# A Helical Minibinder Against a Panagrolaimus C6 Domain

A phenylalanine projects from a strand of the target, a C6 domain-containing protein from Panagrolaimus. Around its ring lie a second phenylalanine, a glycine-rich stretch, acidic side chains and a proline-rich tail.

Target sequence: MDAFYIIDCTSCTAGQVTFTPMTTPDTEDSVNGGIGVDGNGCSTLTAICPANPNAGLFVFMQFNGGEGGPVDEGGAEIRAVLMCVNGQWTFTQGGITRVITEVNCVIGTPP

Starting binder, 90 residues: MERELERDLRKVERKVYEMVDERLRKGEPVDRDEMISSMLILYRRLRLRYVKKYGKSRRIRERIERMVRERLRRMYIEYKKILAEVARRQ

The two are predicted to dock like this:
Amino acid sequence: MDAFYIIDCTSCTAGQVTFTPMTTPDTEDSVNGGIGVDGNGCSTLTAICPANPNAGLFVFMQFNGGEGGPVDEGGAEIRAVLMCVNGQWTFTQGGITRVITEVNCVIGTPP
Amino acid sequence: MERELERDLRKVERKVYEMVDERLRKGEPVDRDEMISSMLILYRRLRLRYVKKYGKSRRIRERIERMVRERLRRMYIEYKKILAEVARRQ
């Protein structure tokens, strides 16, 4: 058993991620969905882009000021579950794991 | 402004295609959502840069928005086809 590793996967805090509020009409408030625990006892953090009911607009989650995350091409709610690894919040997408420090929700205009 | 924006829109289009090609050359997974959101980010950055630089009036801001939207729409239609083709090969 590695107590050091267990502590590192439970030591993350919500303050390590900035949930960027709406700043322009093409963004919306990102929502801190709360800290949870996975089946191994490691902390999780849910990042949320609310649904946009008005348009079938794209909703897409942007990480770290410019990294592409999940997208919904009908404007439905997006949830991304971040995992605490070695004291940092991470997100795995397409087999690639990234450290996340900022979440922003962007509403794209559909074609 | 418009000639400059047209040139920059073509550069964004090229970069969007290159993102998929680069993943394939490196033997890395091509994730559909990542590629689409990355494309949306690139066009949004260009739009915002031009609005900041040239968007003193509503008329100019609307022109920039329209030009970017038209190119994004066409690119999105083609990009979905490309990403679907890549997924079949993987």
């Amino acid at each position: 058993m590695d107590a050091f590793y267990i502590i590192d996967c439970t030591s993350c805090t919500a303050g390590q991620v900035t949930f960027t509020p709406m700043t322009t009409p093409d963004t919306e408030d990102s929502v801190n969905g709360g800290i949870g625990v996975d089946g191994n006892g490691c902390s999780t953090l849910t990042a949320i882009c609310p649904a946009n009911p008005n348009a079938g607009l794209f909703v897409f989650m942007q990480f770290n000021g410019g990294e592409g995350g999940p997208v919904d091409e009908g404007g439905a709610e997006i949830r991304a579950v971040l995992m605490c690894v070695n004291g940092q919040w991470t997100f795995t997408q397409g087999g690639i794991t990234r450290v996340i420090t900022e979440v922003n929700c962007v509403i794209g205009t559909p074609p | 402004m418009e000639r400059e924006l047209e040139r920059d829109l073509r550069k964004v289009e090229r970069k969007v295609y290159e993102m998929v090609d680069e993943r394939l050359r490196k033997g890395e997974p091509v994730d559909r959502d990542e590629m689409i959101s990355s494309m949306l980010i690139l066009y949004r950055r260009l739009r915002l840069r031009y609005v900041k630089k040239y968007g003193k009036s509503r008329r100019i801001r609307e022109r920039i928005e329209r030009m970017v939207r038209e190119r994004l729409r066409r690119m999105y239609i083609e990009y979905k086809k490309i990403l679907a083709e890549v997924a079949r090969r993987q």

That phenylalanine is F60. The binder's second helix lies across it, reaching the target's D26 and E73 with arginines, while the third helix meets the tail. The structures and binding outcomes here are predictions, with no experimental measurements behind them. Each design makes replacements in the baseline, the best binder so far, and is compared with it.

## 1. Design R44->Y

Binder R44, on helix 2, forms a salt bridge with target D26 and rests against V106. R44->Y is expected to weaken the complex greatly. The variant cannot be placed reliably on the target. A plausible cause is that tyrosine cannot reproduce arginine's pairing with the carboxylate.

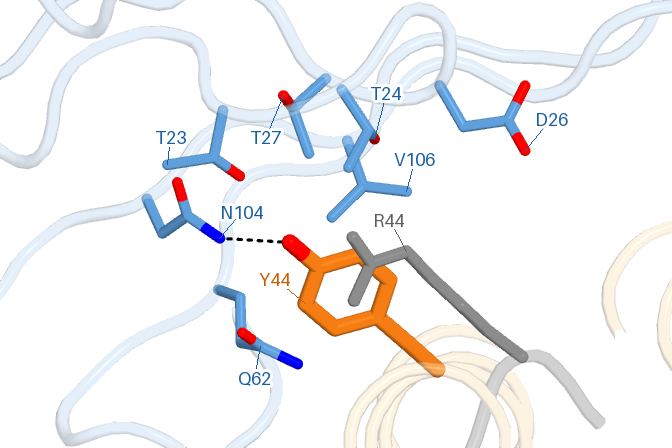
R44->Y, with the old side chain gray, the new one orange, and target residues including T24, D26 and V106 blue. Only one of the repeated predictions is pictured each time, with dashes for its possible hydrogen bonds; the description keeps to bonds found in a majority of the models.

## 2. Design I36->L, R44->M

Binder I36, also on helix 2, grazes target V71 and E73, while R44 pairs with target D26. Predicted binding of the I36->L, R44->M variant is far weaker than the baseline's. No dependable arrangement emerges. Methionine cannot form the salt bridge, but either replacement could be responsible.

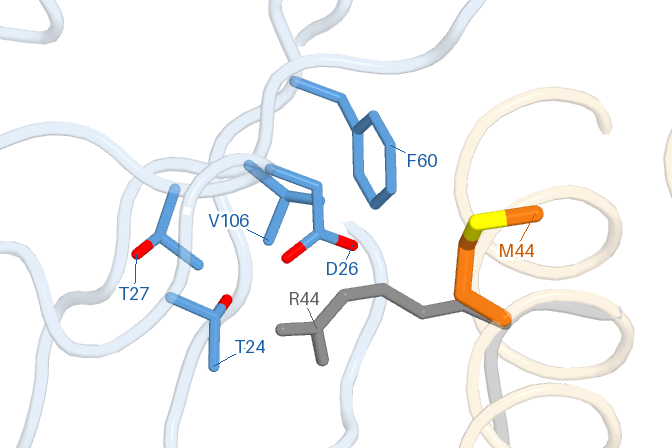
R44->M, overlaid on the baseline pose near target D26, F60 and V106.

## 3. Design I41->L

Binder I41 sits on helix 2 against target F60, Q62 and G66. The computed verdict on I41->L is that it destabilizes binding. Leucine keeps Q62 and G66, but both it and binder S37 lose F60. Since the two side chains are isomers, the position of the branch probably matters for fitting the ring.

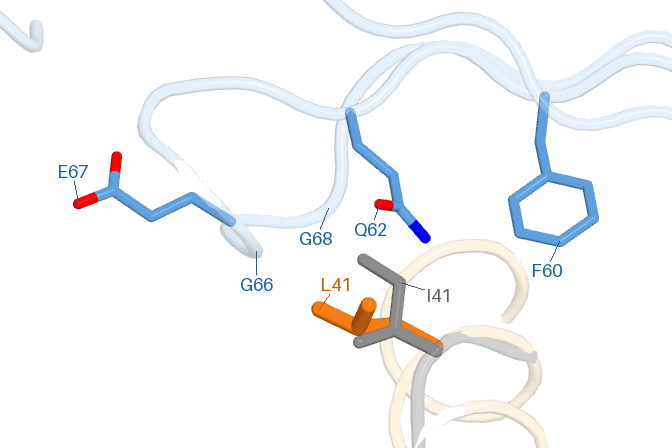
I41->L beside target F60, Q62 and G66.

## 4. Design R44->P

Proline replaces the binder arginine that reaches target D26 and V106. On this prediction, R44->P would make binding much weaker. The binder's placement becomes uncertain. Proline offers D26 no partner and, lacking a backbone amide hydrogen, may also distort helix 2.

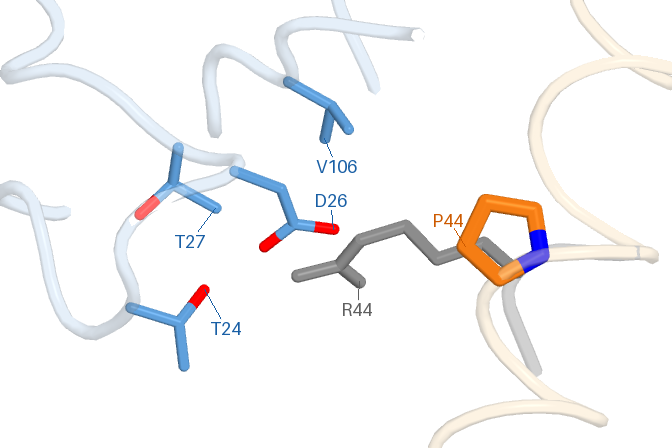
R44->P, superimposed on the baseline pose near target D26 and V106.

## 5. Design R32->L, R45->V

On binder helix 2, R32 forms a salt bridge with target E73, and R45 brushes target G65 and G66. When R32->L and R45->V are introduced, the modelled complex is far weaker. Its geometry is unresolved. Losing the E73 pairing and adding valine, a poor helix former, are both possible causes.

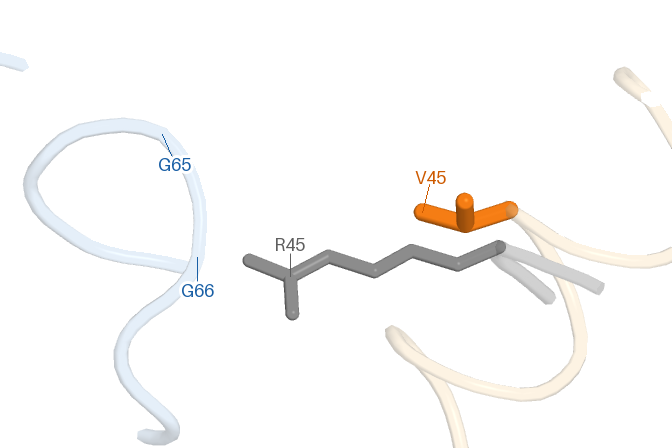
R45->V, overlaid on the baseline pose beside target G65 and G66.

## 6. Design R44->L

Leucine takes the place of binder R44, next to target D26 and V106. If R44->L is introduced, binding is predicted to weaken, though less than with the earlier replacements here.

Leucine contacts target F60 and V106, and the binder shifts. Its R69 now pairs with target D26 and its R45 hydrogen-bonds to the target's G66 backbone, while its P29 and D31 leave target G94 and its D33 leaves target V71. The rearrangement may partly compensate for the missing arginine.

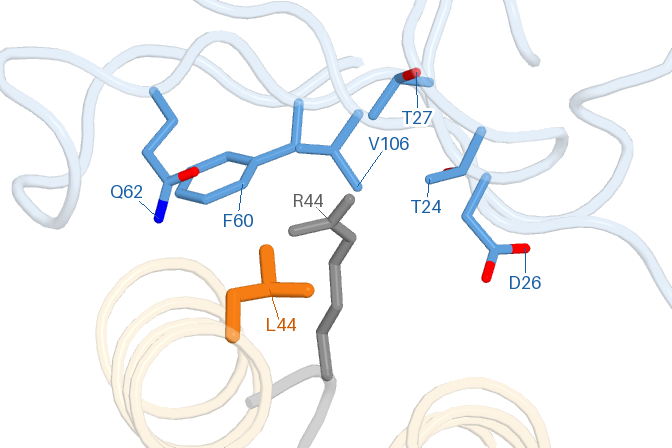
R44->L among target D26, F60, Q62 and V106.

## 7. Design R44->S

Serine puts a small polar group where binder R44 meets target D26 and V106. R44->S is expected to weaken the complex severely. No trustworthy binding mode results. Serine is probably too short to stand in for either contact.

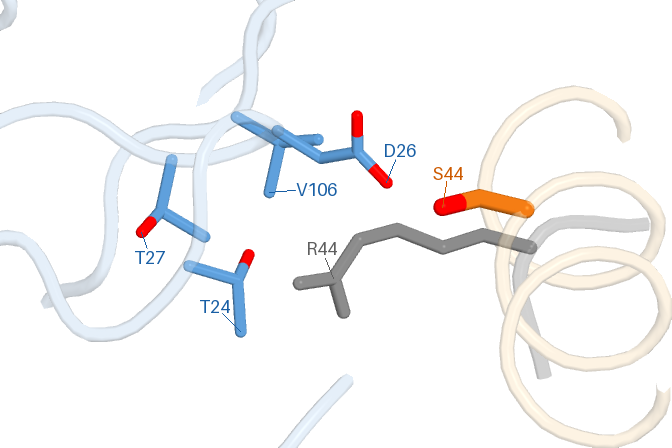
R44->S near target T24, D26, T27 and V106.

## 8. Design R44->K

Lysine preserves the positive charge that binder R44 presents to target D26. The R44->K variant's computed binding is far weaker than that of the baseline, still the starting design. The variant finds no well-defined position. Charge alone appears insufficient: arginine's longer reach and planar guanidinium group, which donates several hydrogen bonds, may be what suits this site.

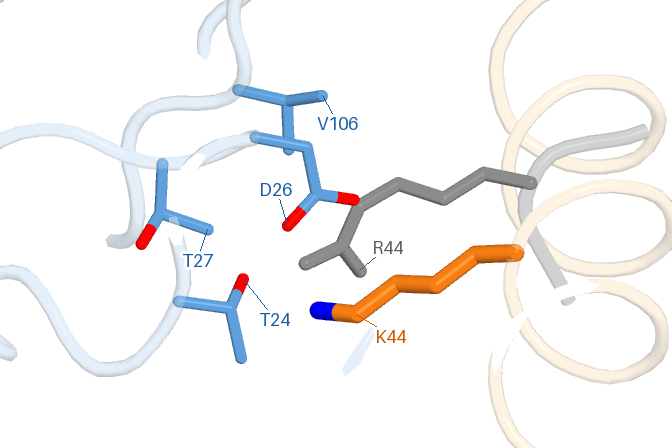
R44->K with target T24, D26, T27 and V106.

## 9. Design P29->K, R69->W

Binder P29, in a loop, touches target G94, while R69, on helix 3, has no persistent target contact. Together, P29->K and R69->W are predicted to stabilize binding, and both enter the baseline.

The lysine makes no lasting contact here, but the tryptophan lies against target L57 and the tail from G108 to P111. Binder R73 and Y76 give up P111, Y76 gains L57, and binder D33 no longer sits near the like-charged target E73. Broad aromatic rings stack well on prolines, so W69 is a plausible contributor, although neither replacement is tested alone.

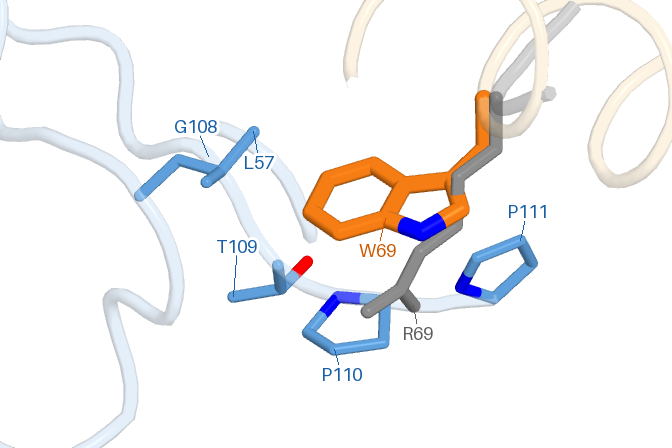
R69->W beside target L57, G108, T109, P110 and P111.

## 10. Design I41->Y, K80->R

In this baseline, binder I41 contacts target F60, G66 and E67, and K80 on helix 3 pairs with target E73. On this prediction, I41->Y with K80->R would make binding much weaker. Arginine retains the salt bridge, whereas tyrosine meets target G65 and G66 and loses F60. That echoes I41->L and suggests a poor fit at the ring, without excluding an effect of R80.

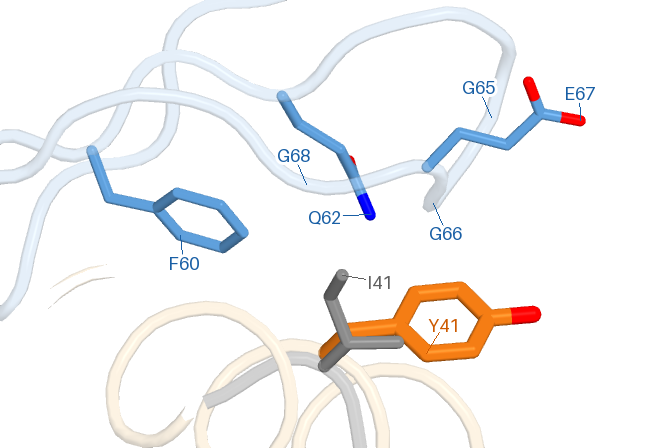
I41->Y near target F60, G65, G66 and E67.

## 11. Design D33->E, L40->R

On binder helix 2, D33 lightly contacts target G69, P70, V71 and Q93, and L40 nestles against target F58, F60 and V71. When D33->E and L40->R are introduced, the predicted complex is far weaker. Its contacts cannot be assigned reliably. A charge on the nonpolar patch is a likely cause, though this pair cannot separate the two effects.

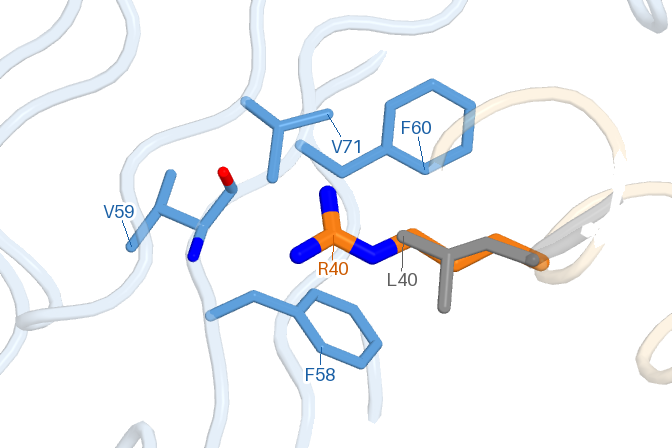
L40->R, superimposed on the baseline pose near target F58, F60 and V71.

## 12. Design L40->R

Here binder L40, which covers target F58, F60 and V71, is replaced alone. If L40->R is introduced, binding is expected to weaken sharply. Again no clear orientation emerges, so this replacement suffices for a large loss. Burying arginine probably strips water from its charge without supplying an acidic partner.

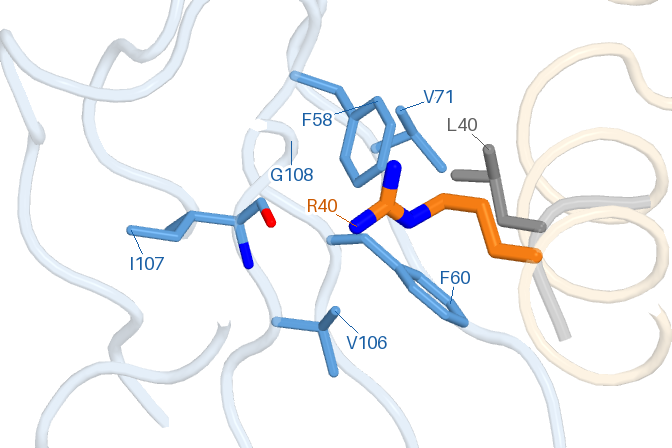
L40->R, overlaid on the baseline pose among target F58, F60, V71 and V106.

## 13. Design D31->E

Binder D31 lies in the loop before helix 2, against target G94. D31->E is expected to weaken the complex. Glutamate keeps that contact and binder R73 gains one with target L57, so the contacts do not explain the loss. Aspartate often caps the start of a helix, a role that glutamate may fill less well.

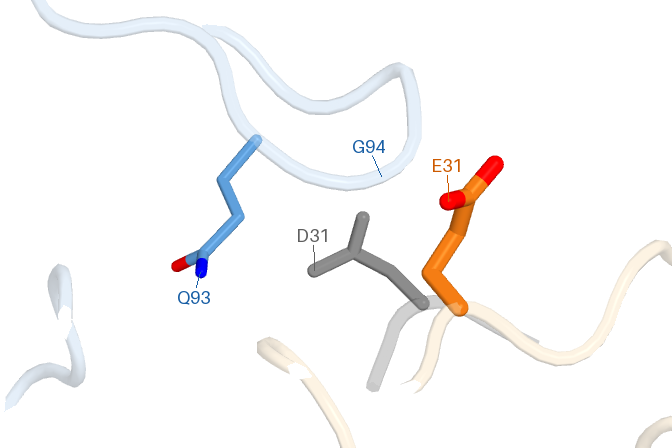
D31->E beside target Q93 and G94.

## 14. Design M75->Y

Binder M75, on helix 3, makes no sustained contact with the target. Predicted binding of the M75->Y variant is stronger than the baseline's, and the replacement is carried forward. Tyrosine also stays off the target. Elsewhere, binder R45 gains a hydrogen bond to the backbone of target G65, and binder Y76 loses target L57. The benefit may be indirect, perhaps through the way the helices fit together.

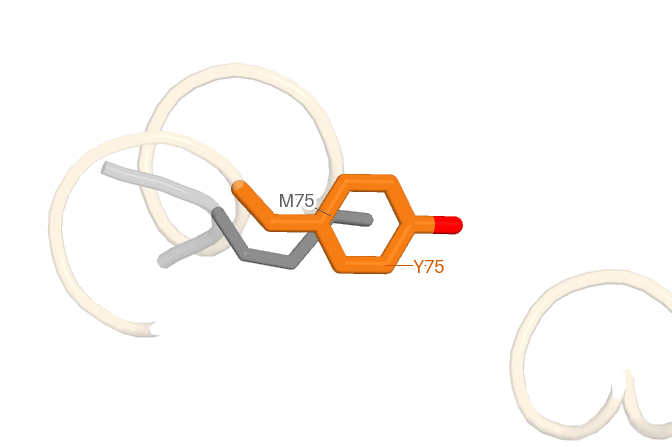
M75->Y, with no target residue close enough to draw.

## 15. Design E65->Y

Binder E65, on helix 3, only skims target P111. The computed verdict on E65->Y is that it strongly destabilizes binding. No reliable bound structure is obtained, and the faint original contact does not explain so large a loss. An aromatic ring near the target's prolines is apparently not enough in itself.

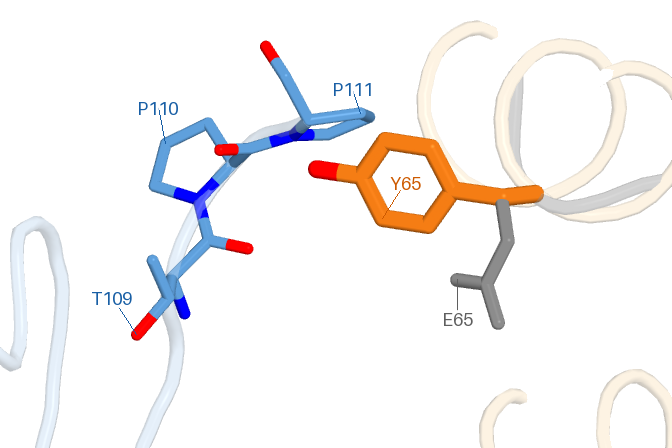
E65->Y, superimposed on the baseline pose near target T109, P110 and P111.

## 16. Design R32->K, S37->G

Binder R32 pairs with target E73, while S37 fits against target F60 and G68 and hydrogen-bonds to the G69 backbone. On this prediction, R32->K with S37->G would make binding much weaker.

Lysine keeps the salt bridge, but glycine scarcely reaches target F60 and V71. Binder D33 loses its hold on target P70 and V71, although helix 3 gains contacts. Removing the serine hydroxyl and loosening helix 2 could explain the result, but the replacements are not separated.

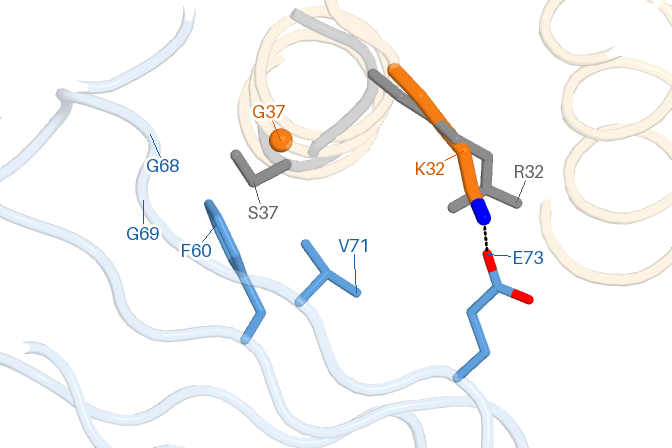
S37->G and R32->K near target F60, G68, G69, V71 and E73.

## 17. Design I36->V

Binder I36 now rests against target V71. When I36->V is introduced, the modelled complex is far weaker. Valine still touches V71, and binder L40 and E65 gain contacts, but binder D33 again loses target P70 and V71, including its hydrogen bond to the V71 backbone. Isoleucine's exact shape may help seat this end of helix 2.

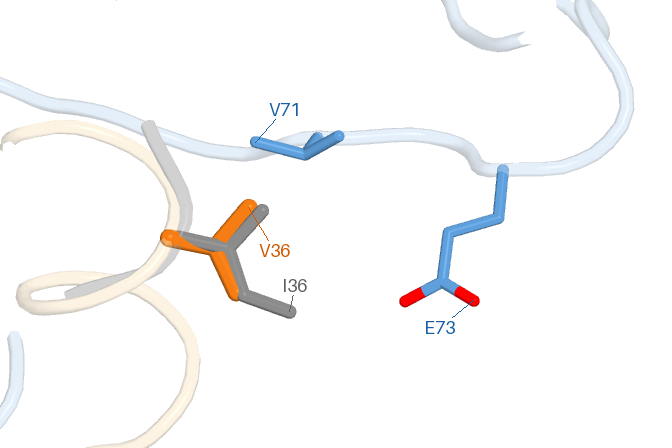
I36->V beside target V71 and E73.

## 18. Design V16->S

Binder V16, on helix 1, has no regular contact with the target. If V16->S is introduced, binding is predicted to improve, and the replacement is kept. Serine likewise stays clear of the target. Binder E65 gains contact with target P111, while binder R45 loses its hydrogen bond to target G65. These changes do not clearly explain the gain.

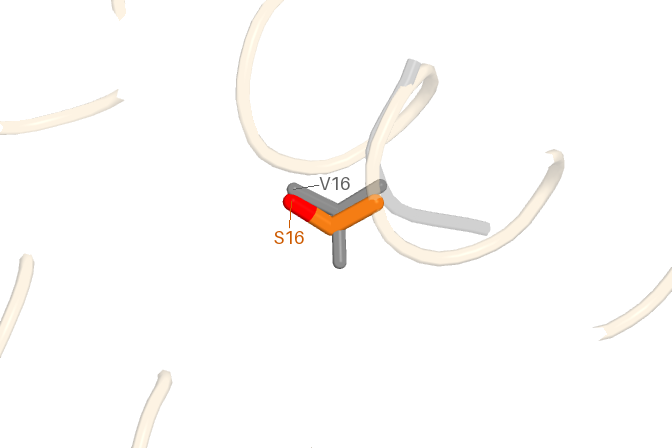
V16->S, with no target residue near enough to show.

## The resulting binder and its interface

The best design overall carries V16->S, P29->K, R69->W and M75->Y. Its predicted binding is far better than that of the start, and its interface is modelled with confidence.

Final sequence: MERELERDLRKVERKSYEMVDERLRKGEKVDRDEMISSMLILYRRLRLRYVKKYGKSRRIRERIERMVWERLRRYYIEYKKILAEVARRQ

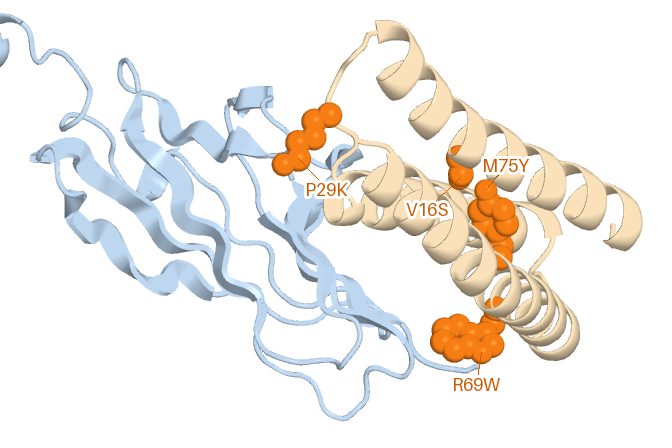
The whole final complex, with the target pale blue, the binder pale orange, and side chains that differ from the start as orange spheres.

The predictions favor a helix fitted closely to the target's F58, F60, V71 and glycine-rich strand. On the binder, that means isoleucine at 36 and 41, nonpolar leucine at 40, and a small hydrogen-bonding serine at 37. Aspartate is preferred to glutamate at 31, and binder D33 bonds to the backbone of target V71.

Around this center they favor complementary charges. Binder R44 and R47 meet target D26, binder R32 and K80 meet target E73, and binder E34 meets target R98. The evidence is strongest for arginine at 44, which outperforms every alternative tried. On helix 3, binder Y76 meets target L57 and E73, and W69, introduced together with K29, covers the target's proline-rich tail. Away from the interface, binder S16 and Y75 appear to help indirectly.

The predictions disfavor arginine at binder position 40, tyrosine at 65, and replacements at 41 that give up target F60. Even conservative exchanges call for caution: I36->V, I41->L and R44->K each preserve the chemical class of the side chain, and each weakens predicted binding.